# Tuning a Nanobody Against a Pseudomonas PAAR Protein

The target is a zinc-binding Pro-Ala-Ala-Arg (PAAR) domain protein from the Pseudomonas type VI secretion system, and the binder is a 112-residue nanobody. All structures and outcomes here come from computation, not experiment.

Target sequence: MTYVVREGDSTTTGGVVLSASGSHMWEDRRLARMGDPVWCELCAQVGFIAQGNPTFIDELVAVATHGQAVRCGCADGTHHLIASQDQLQADMEATIDIPKDMAEKARKRAKHMTRARRKSHEPLA

Starting nanobody: EVQLVESGGGLVQAGGSLRLSCVASGIIDDDDQMAWYRQPPGNERDWVATIINDVEIYADSVKGRFTVSRDNAKNTLYLQMNSLEPEDTATYYCWDQDRKIWGQGTLVTVSS

Predicted starting complex, target first:
Amino acid sequence: MTYVVREGDSTTTGGVVLSASGSHMWEDRRLARMGDPVWCELCAQVGFIAQGNPTFIDELVAVATHGQAVRCGCADGTHHLIASQDQLQADMEATIDIPKDMAEKARKRAKHMTRARRKSHEPLA
Amino acid sequence: EVQLVESGGGLVQAGGSLRLSCVASGIIDDDDQMAWYRQPPGNERDWVATIINDVEIYADSVKGRFTVSRDNAKNTLYLQMNSLEPEDTATYYCWDQDRKIWGQGTLVTVSS
């Protein structure tokens, strides 16, 4: 499935997309992109969206789609995104990954980006 | 070498309140993941609450009763515990996820 993931969407570990960095919104929620912070309920850690769909690029960063992986404190393959909408889609199934040797840098950046959810149309600052 | 020191534990009646403090000996960045854990007698250490920047996340068992907060000017993390229950009896620990540092713990006993 290629449905776009947004801020506030759930995950397979009971987690949630904490903040989304997309430049666009769909139905008042920002599009989530590769690298965005995600809470993992299972391991009680802030992780990040480790994959994106390269057929949907938003300001040089791949948008995240349904089923793509989150890296947190859990074993690989445990944590996946769940899209809450079924209208906006990427063109095709495709995946790129944040390299594993960049994971610690990506986690620090994701934590720096984590902020309380804003009302629609408020700029990131 | 940052150190974390908890205080504020004690004996309290069910339905009462306590505020725990965790003082850091060095500067803690706002985007460091700080947390409270608790260890009930004879049990494993359980996650209670996490704060990162202005985001607060709680275990289901404490939602609506506990509040985590931070005072950056004092390098202090707080846990406000309201409507305490005997099941909240535990040693409470402060945790810095980024540095992997525990405090020494402070004992909270809730009597029925």

Residues are numbered sequentially along each chain, without an antibody numbering scheme.

The starting nanobody spans two parts of the target. Its Gln33, Trp47, Thr50, Ile57 and Gln97 meet strands carrying target Trp39, Ala44, Gln45 and Val46. Its Asp31, Asp98 and CDR2 residues 52 to 55 meet a helix end and loop running from target Lys111 to Ala116.

Each variant mutates the best nanobody so far, the incumbent, and is compared with it.

## 1. Ile57 to Phe

Ile57, in CDR2, rests against target Trp39. With Phe here, the interface is predicted to become stronger. The ring keeps that contact and also reaches target Leu18 and Val46, probably covering a hydrophobic patch that Ile only partly fills. This variant becomes the incumbent.

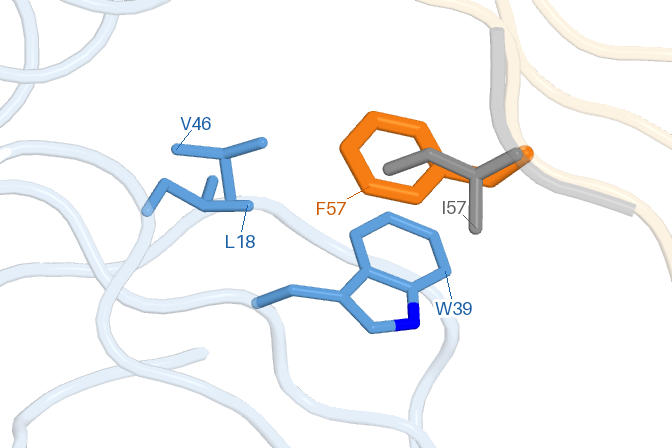
Ile57 to Phe beside target Leu18, Trp39 and Val46, with the old side chain gray, the new one orange and target residues blue. In every panel, a dashed line is a polar contact in that particular model; some don't hold up in repeat predictions, and the text doesn't count them.

## 2. Gln97 to Asn

Gln97, in CDR3, lies against target Gln45 and hydrogen-bonds to it. With Asn, the modelled complex seems just as tightly bound. The shorter amide only grazes Gln45, and binder Asp31 and Gln33 also give up contacts, so these interactions may contribute little. The incumbent stays.

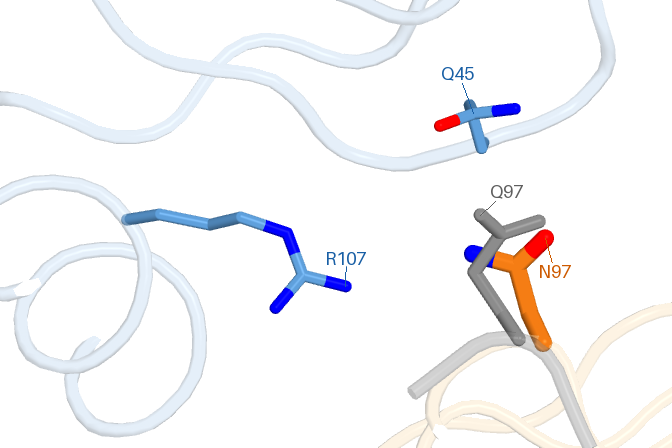
Gln97 to Asn, with target Gln45 and Arg107.

## 3. Ile52 to Arg

In the incumbent, CDR2's Ile52 sits against target Lys111 and Thr114. Checked in silico, Arg looks like a major downgrade. No reliable pose emerges, leaving no new contacts to read. A long, positive side chain plausibly suffers both from crowding and from the nearby target lysine. Ile52 is retained.

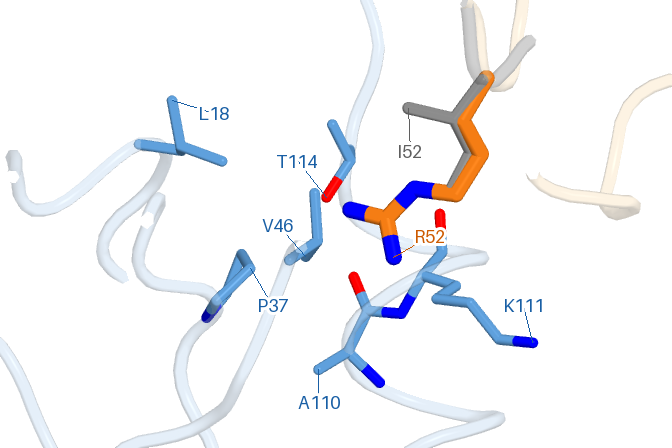
Ile52 to Arg laid onto the earlier design's pose, with target residues including Val46, Lys111 and Thr114.

## 4. Phe57 to Gly

Phe57 covers target Leu18, Trp39 and Val46. Predicted affinity after the change to Gly is sharply reduced. Lacking a side chain, Gly merely brushes target Trp39 and Leu124, and binder Ile52 and Val55 lose packing too. The ring apparently both buries the patch and steadies the rest of CDR2, and it stays.

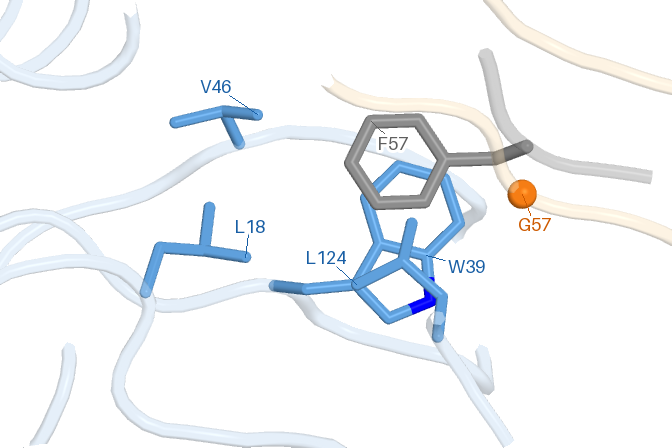
Phe57 to Gly, with target Leu18, Trp39, Val46 and Leu124.

## 5. Ile52 to His

Ile52 supplies nonpolar contact with target Lys111 and Thr114. Under this mutation, the interface is expected to become far weaker. As with Arg, the variant cannot be placed with confidence. His is usually uncharged, which suggests that bulk or polarity is enough to upset this site. The incumbent is unchanged.

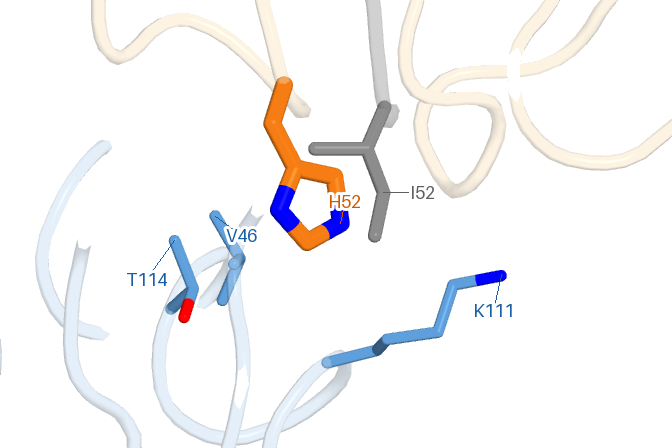
Ile52 to His, with target Val46, Lys111 and Thr114.

## 6. Asp54 to Leu

Asp54, in CDR2, touches target Ala116 and hydrogen-bonds to its backbone. With Leu, the modelled complex seems much more loosely bound. Leu finds no lasting contact, and binder Ile52 slips off target Thr114. Leu is similar in shape to Asp but has neither its hydrogen-bonding oxygens nor its charge, which likely matters beside this basic target loop. Asp54 remains.

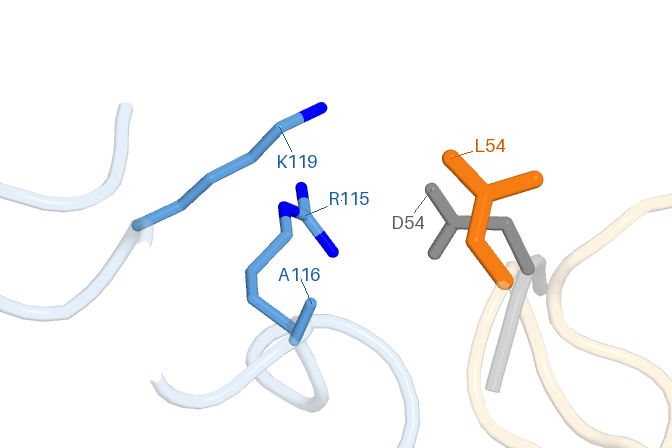
Asp54 to Leu, with target Arg115, Ala116 and Lys119.

## 7. Gln97 to Asn and Arg99 to Asn

In CDR3, Gln97 hydrogen-bonds to target Gln45, while Arg99 has no consistent target contact. The pair looks like a computed upgrade, and both mutations enter the incumbent.

Asn97 bonds to Gln45, and Asn99 still makes no stable contact. Binder Asp31 trades target His112 for a salt bridge with Lys111. Binder Thr50 replaces Gln33 in bonding to the target Ala44 backbone, and Gln33 settles against target Val46. Since Asn97 alone made no difference, the gain appears to need Asn99, alone or in combination. Removing a positive charge may ease the approach to the target's lysines and arginines.

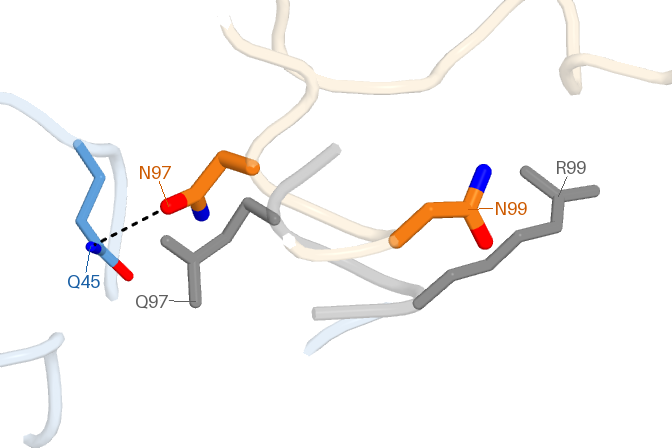
Gln97 to Asn and Arg99 to Asn, with target Gln45.

## 8. Thr50 to Ile and Ile52 to Leu

Thr50, in CDR2, touches target Trp39 and bonds to the Ala44 backbone, while Ile52 meets target Lys111 and Thr114. Predicted affinity after both mutations is greatly reduced. Ile50 contacts target Trp39 and Ala44 but cannot make the hydrogen bond. Leu52 adds target Val46, yet binder Asp31 loses its salt bridge. Extra hydrophobic contact does not seem to compensate, although the blame cannot be divided between the mutations. Neither is kept.

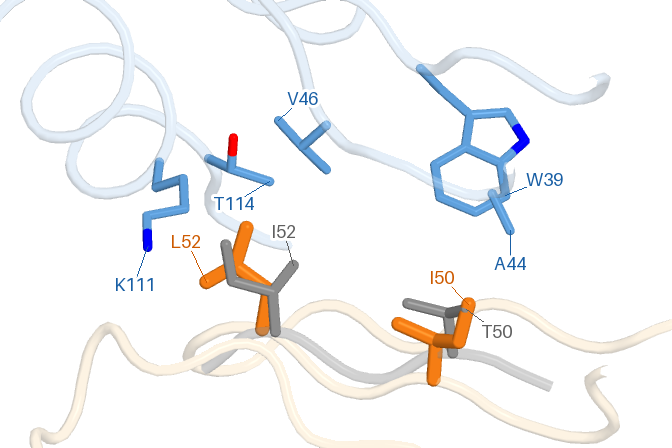
Thr50 to Ile and Ile52 to Leu, with target Trp39, Ala44, Val46, Lys111 and Thr114.

## 9. Thr50 to Ala and Asp54 to Asn

Thr50 contacts target Trp39 and the Ala44 backbone, and in this incumbent Asp54 forms a salt bridge with target Lys119. Under the two mutations, the interface is predicted to weaken greatly. Ala50 retains only Trp39, Asn54 holds no partner, and binder Asp31 again loses its bridge. The missing hydroxyl, the missing charge or both could be responsible. The incumbent stands.

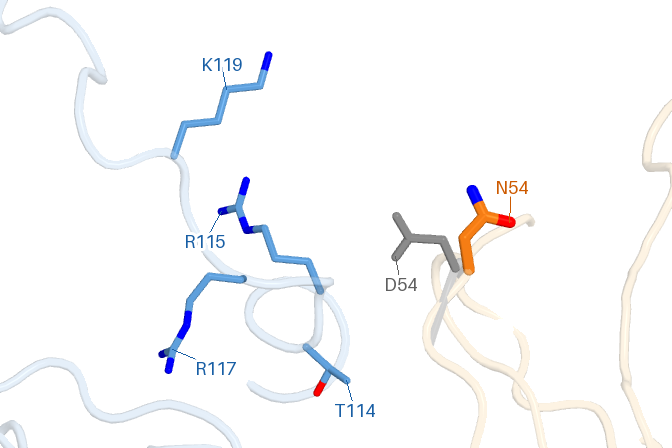
Asp54 to Asn, with target Thr114, Arg115, Arg117 and Lys119.

## 10. Ile52 to Val

Ile52 still leans on target Lys111 and Thr114. With Val, the complex seems more tightly bound in the model. Val52 touches target Val46 and Thr114, leaving Lys111, against which binder Asp98 now packs. Trimming one carbon while keeping the branched, nonpolar shape may let the surfaces seat better, consistent with the trouble larger residues have here. This variant is the new incumbent.

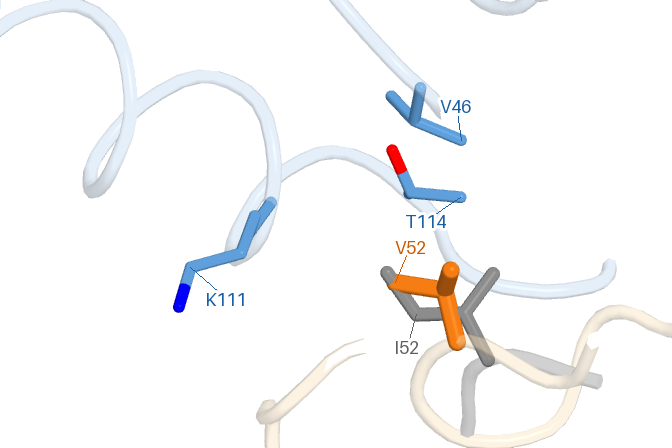
Ile52 to Val, with target Val46, Lys111 and Thr114.

## 11. Phe57 to Pro

Phe57 bridges target Leu18, Trp39 and Val46. Pro looks like a severe downgrade in silico. It reaches only Trp39, binder Thr50 loses its backbone bond, and binder Asp31 swings from target Lys111 to Arg115. Like Gly, Pro leaves much of the patch uncovered, and its constrained backbone may also distort the strand. Phe57 is kept.

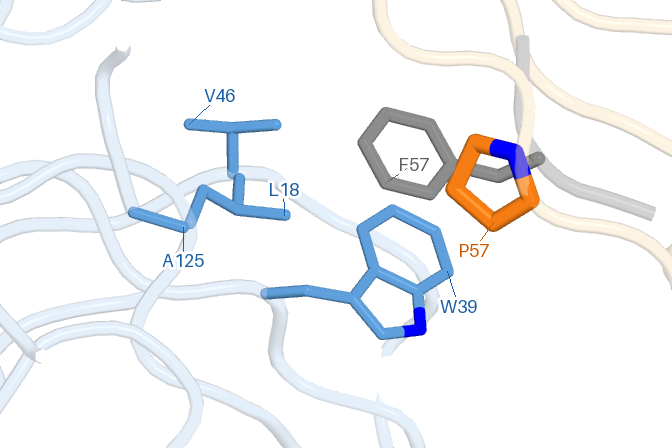
Phe57 to Pro, with target Leu18, Trp39, Val46 and Ala125.

## 12. Gln33 to Glu

Gln33, in CDR1, bonds to the target Val46 backbone and lies against Val46 and Lys111. Computed affinity after the switch to Glu is reduced. Glu33 keeps a backbone bond, touches target Gln45 and gains a salt bridge with target Arg107. However, binder Asp31 loses its bridge to target Lys111, and Asp98 its packing there. The new ion pair seems not to repay that disruption, so Gln33 stays.

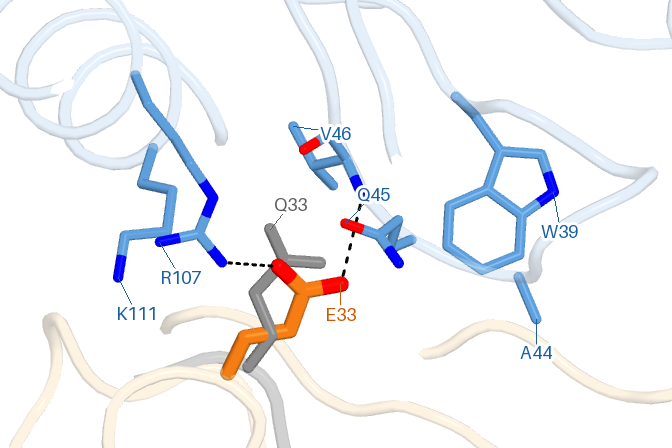
Gln33 to Glu, with target residues including Gln45, Val46, Arg107 and Lys111.

## 13. Asn97 to Thr

Asn97 hydrogen-bonds to target Gln45. With Thr, the predicted interface becomes neither stronger nor weaker. Thr97 touches Gln45 without the bond, and a few contacts shift elsewhere. Gln, Asn and Thr all serve here, suggesting a position with little need for a specific hydrogen bond. The incumbent keeps Asn97.

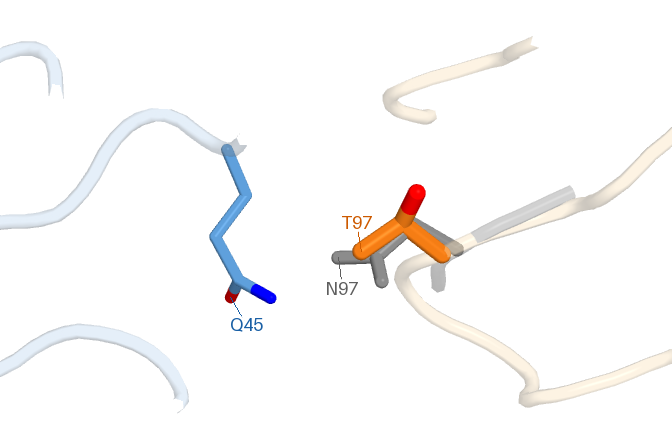
Asn97 to Thr, with target Gln45.

## 14. Thr50 to Pro

Thr50 sits against target Trp39 while bonding to the Ala44 backbone. With Pro, the complex is expected to be far more loosely bound, and no dependable pose is found. Pro lacks both the hydroxyl and the backbone NH, so it may disturb the nanobody's own strand as well as the interface. Thr50 remains.

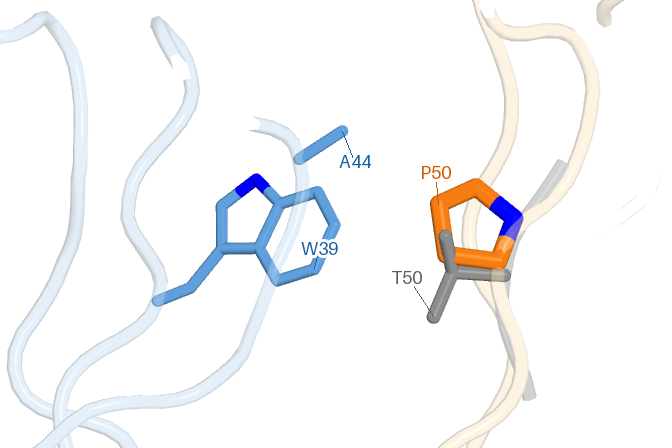
Thr50 to Pro laid onto the earlier design's pose, with target Trp39 and Ala44.

## 15. Asp31 to Glu

Asp31, in CDR1, forms a salt bridge with target Lys111. Checked computationally, Glu looks like a wash. The longer acid instead touches and hydrogen-bonds to target His112, apparently an even exchange. Losing the Lys111 bridge is therefore not necessarily costly, and it may be only a symptom in the poorer variants. Asp31 stays.

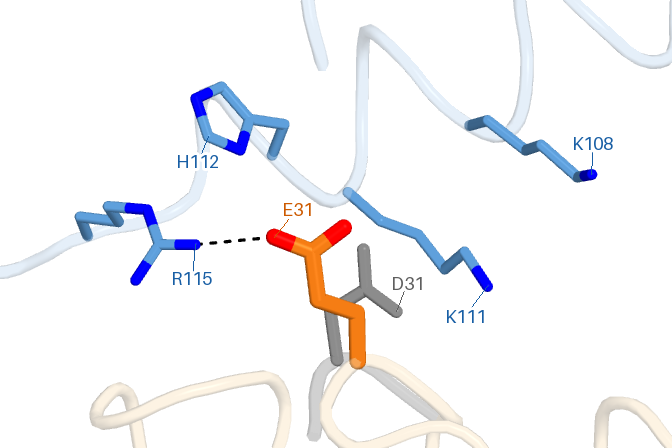
Asp31 to Glu, with target Lys108, Lys111, His112 and Arg115.

## 16. Asn53 to Ser

Asn53, in CDR2, bonds to the backbone of target Lys111 and Thr114 and rests on Arg115. Predicted affinity after mutation to Ser is much reduced. Ser53 makes only glancing contact with Lys111, and binder Asp31 loses its bridge. An amide can satisfy backbone groups left exposed where a helix ends, and Ser is probably too short to do so here. The incumbent holds.

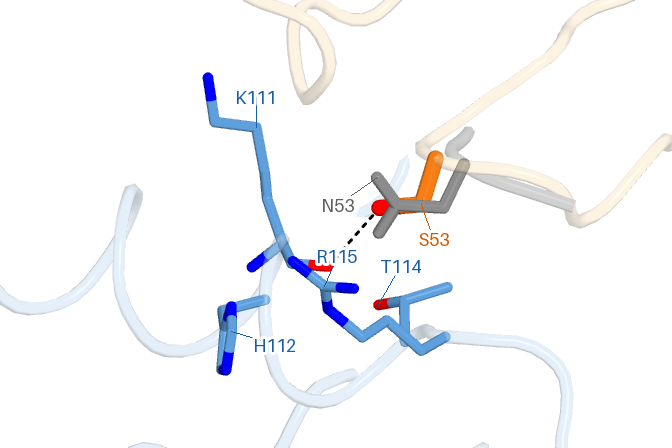
Asn53 to Ser, with target Lys111, His112, Thr114 and Arg115.

## 17. Gln33 to Thr

Gln33 reaches the target Val46 backbone and lies along Lys111. Under this mutation, the modelled interface becomes far weaker. Thr33 scarcely meets Lys111, the backbone bond disappears, and binder Asp31 and Asp98 lose contacts with that lysine. Glu kept the backbone bond and cost less, so reach seems especially important. Gln33 is retained.

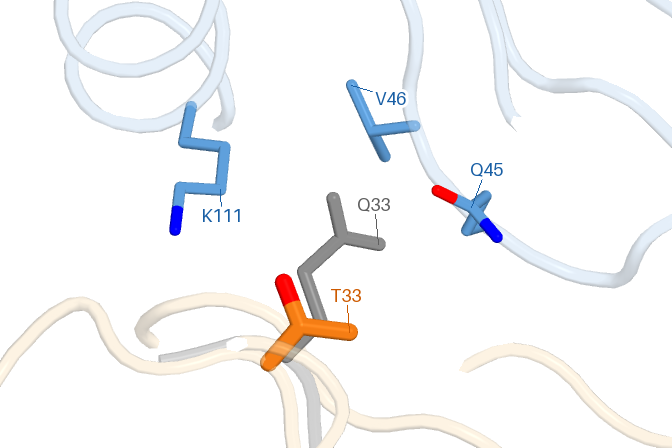
Gln33 to Thr, with target Gln45, Val46 and Lys111.

## 18. Asn53 to Trp

Asn53 engages the backbone at target Lys111 and Thr114, along with Arg115. With Trp, the predicted complex seems more loosely bound. Trp53 preserves the Lys111 bond and the Arg115 contact, which may explain why it costs less than Ser. The Thr114 bond is lost, though, and binder Val52, Asp54 and Val55 lose contacts with the target loop, perhaps displaced by the large ring. Asn53 stays.

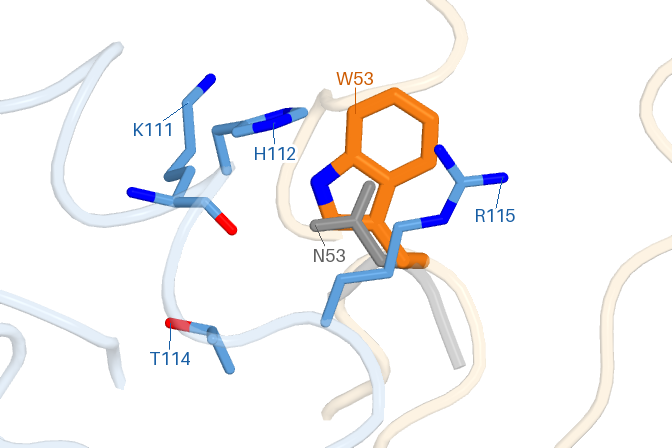
Asn53 to Trp, with target Lys111, His112, Thr114 and Arg115.

## 19. Thr50 to Val

Thr50 combines contact with target Trp39 and a bond to the Ala44 backbone. In silico, Val looks like a downgrade. It keeps Trp39 but loses the bond, binder Asp31 and Asp98 lose contacts with target Lys111, and binder Asp60 comes near the like-charged target Glu41. Val is nearly Thr's shape, with a methyl in place of the hydroxyl, so the hydroxyl probably helps position the nanobody. Thr50 is kept.

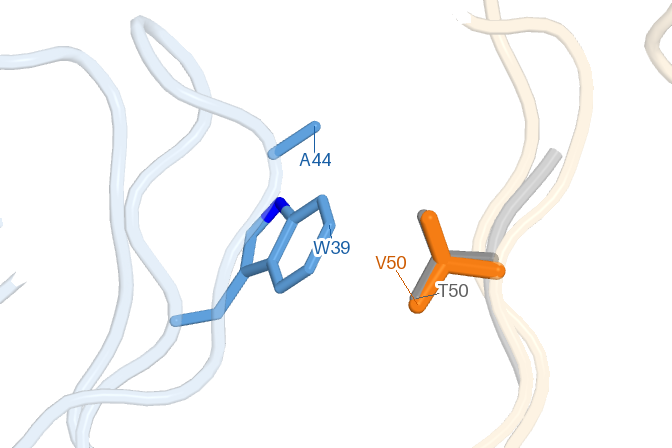
Thr50 to Val, with target Trp39 and Ala44.

## What this target wants from a binder

The best design is variant 10, which carries Ile52 to Val, Ile57 to Phe, Gln97 to Asn and Arg99 to Asn. It is predicted to bind far better than the starting nanobody, and its interface is modelled with confidence.

Final nanobody: EVQLVESGGGLVQAGGSLRLSCVASGIIDDDDQMAWYRQPPGNERDWVATIVNDVEFYADSVKGRFTVSRDNAKNTLYLQMNSLEPEDTATYYCWDNDNKIWGQGTLVTVSS

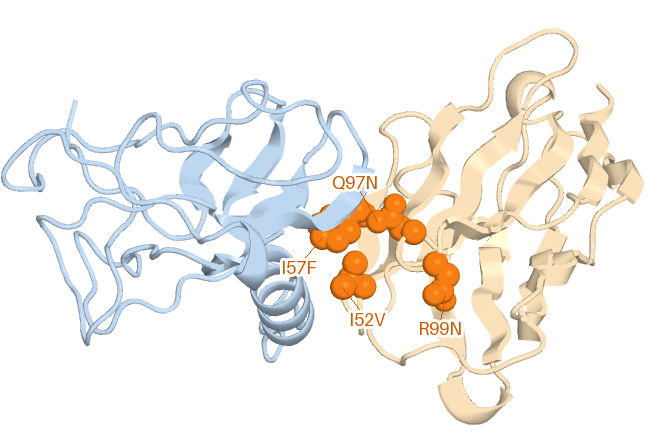
The final complex, with the target pale blue, the nanobody pale orange and side chains that differ from the start shown as orange spheres.

The predictions favor a large aromatic residue at binder position 57, covering target Leu18, Trp39 and Val46 next to the untested framework Trp47. At binder position 52 they favor small, nonpolar Val, fitted between target Val46 and Thr114.

They also favor polar side chains matched to the target's backbone: binder Gln33 to Val46, Thr50 to Ala44, Asn53 to Lys111 and Thr114, and Asp54 to Ala116. Acids at binder positions 31 and 98 complement the basic helix bearing target Arg107 and Lys111. Position 31 accepts Asp or Glu, position 97 accepts several polar residues, and neutral Asn is preferred to Arg at 99, at least alongside Asn97.

The predictions argue against bulky polar residues at binder position 52, Gly or Pro at 57, and Pro at 50. They also discourage shortening Gln33 or Asn53, charging position 33, enlarging position 53, or stripping the polar groups from Thr50 and Asp54.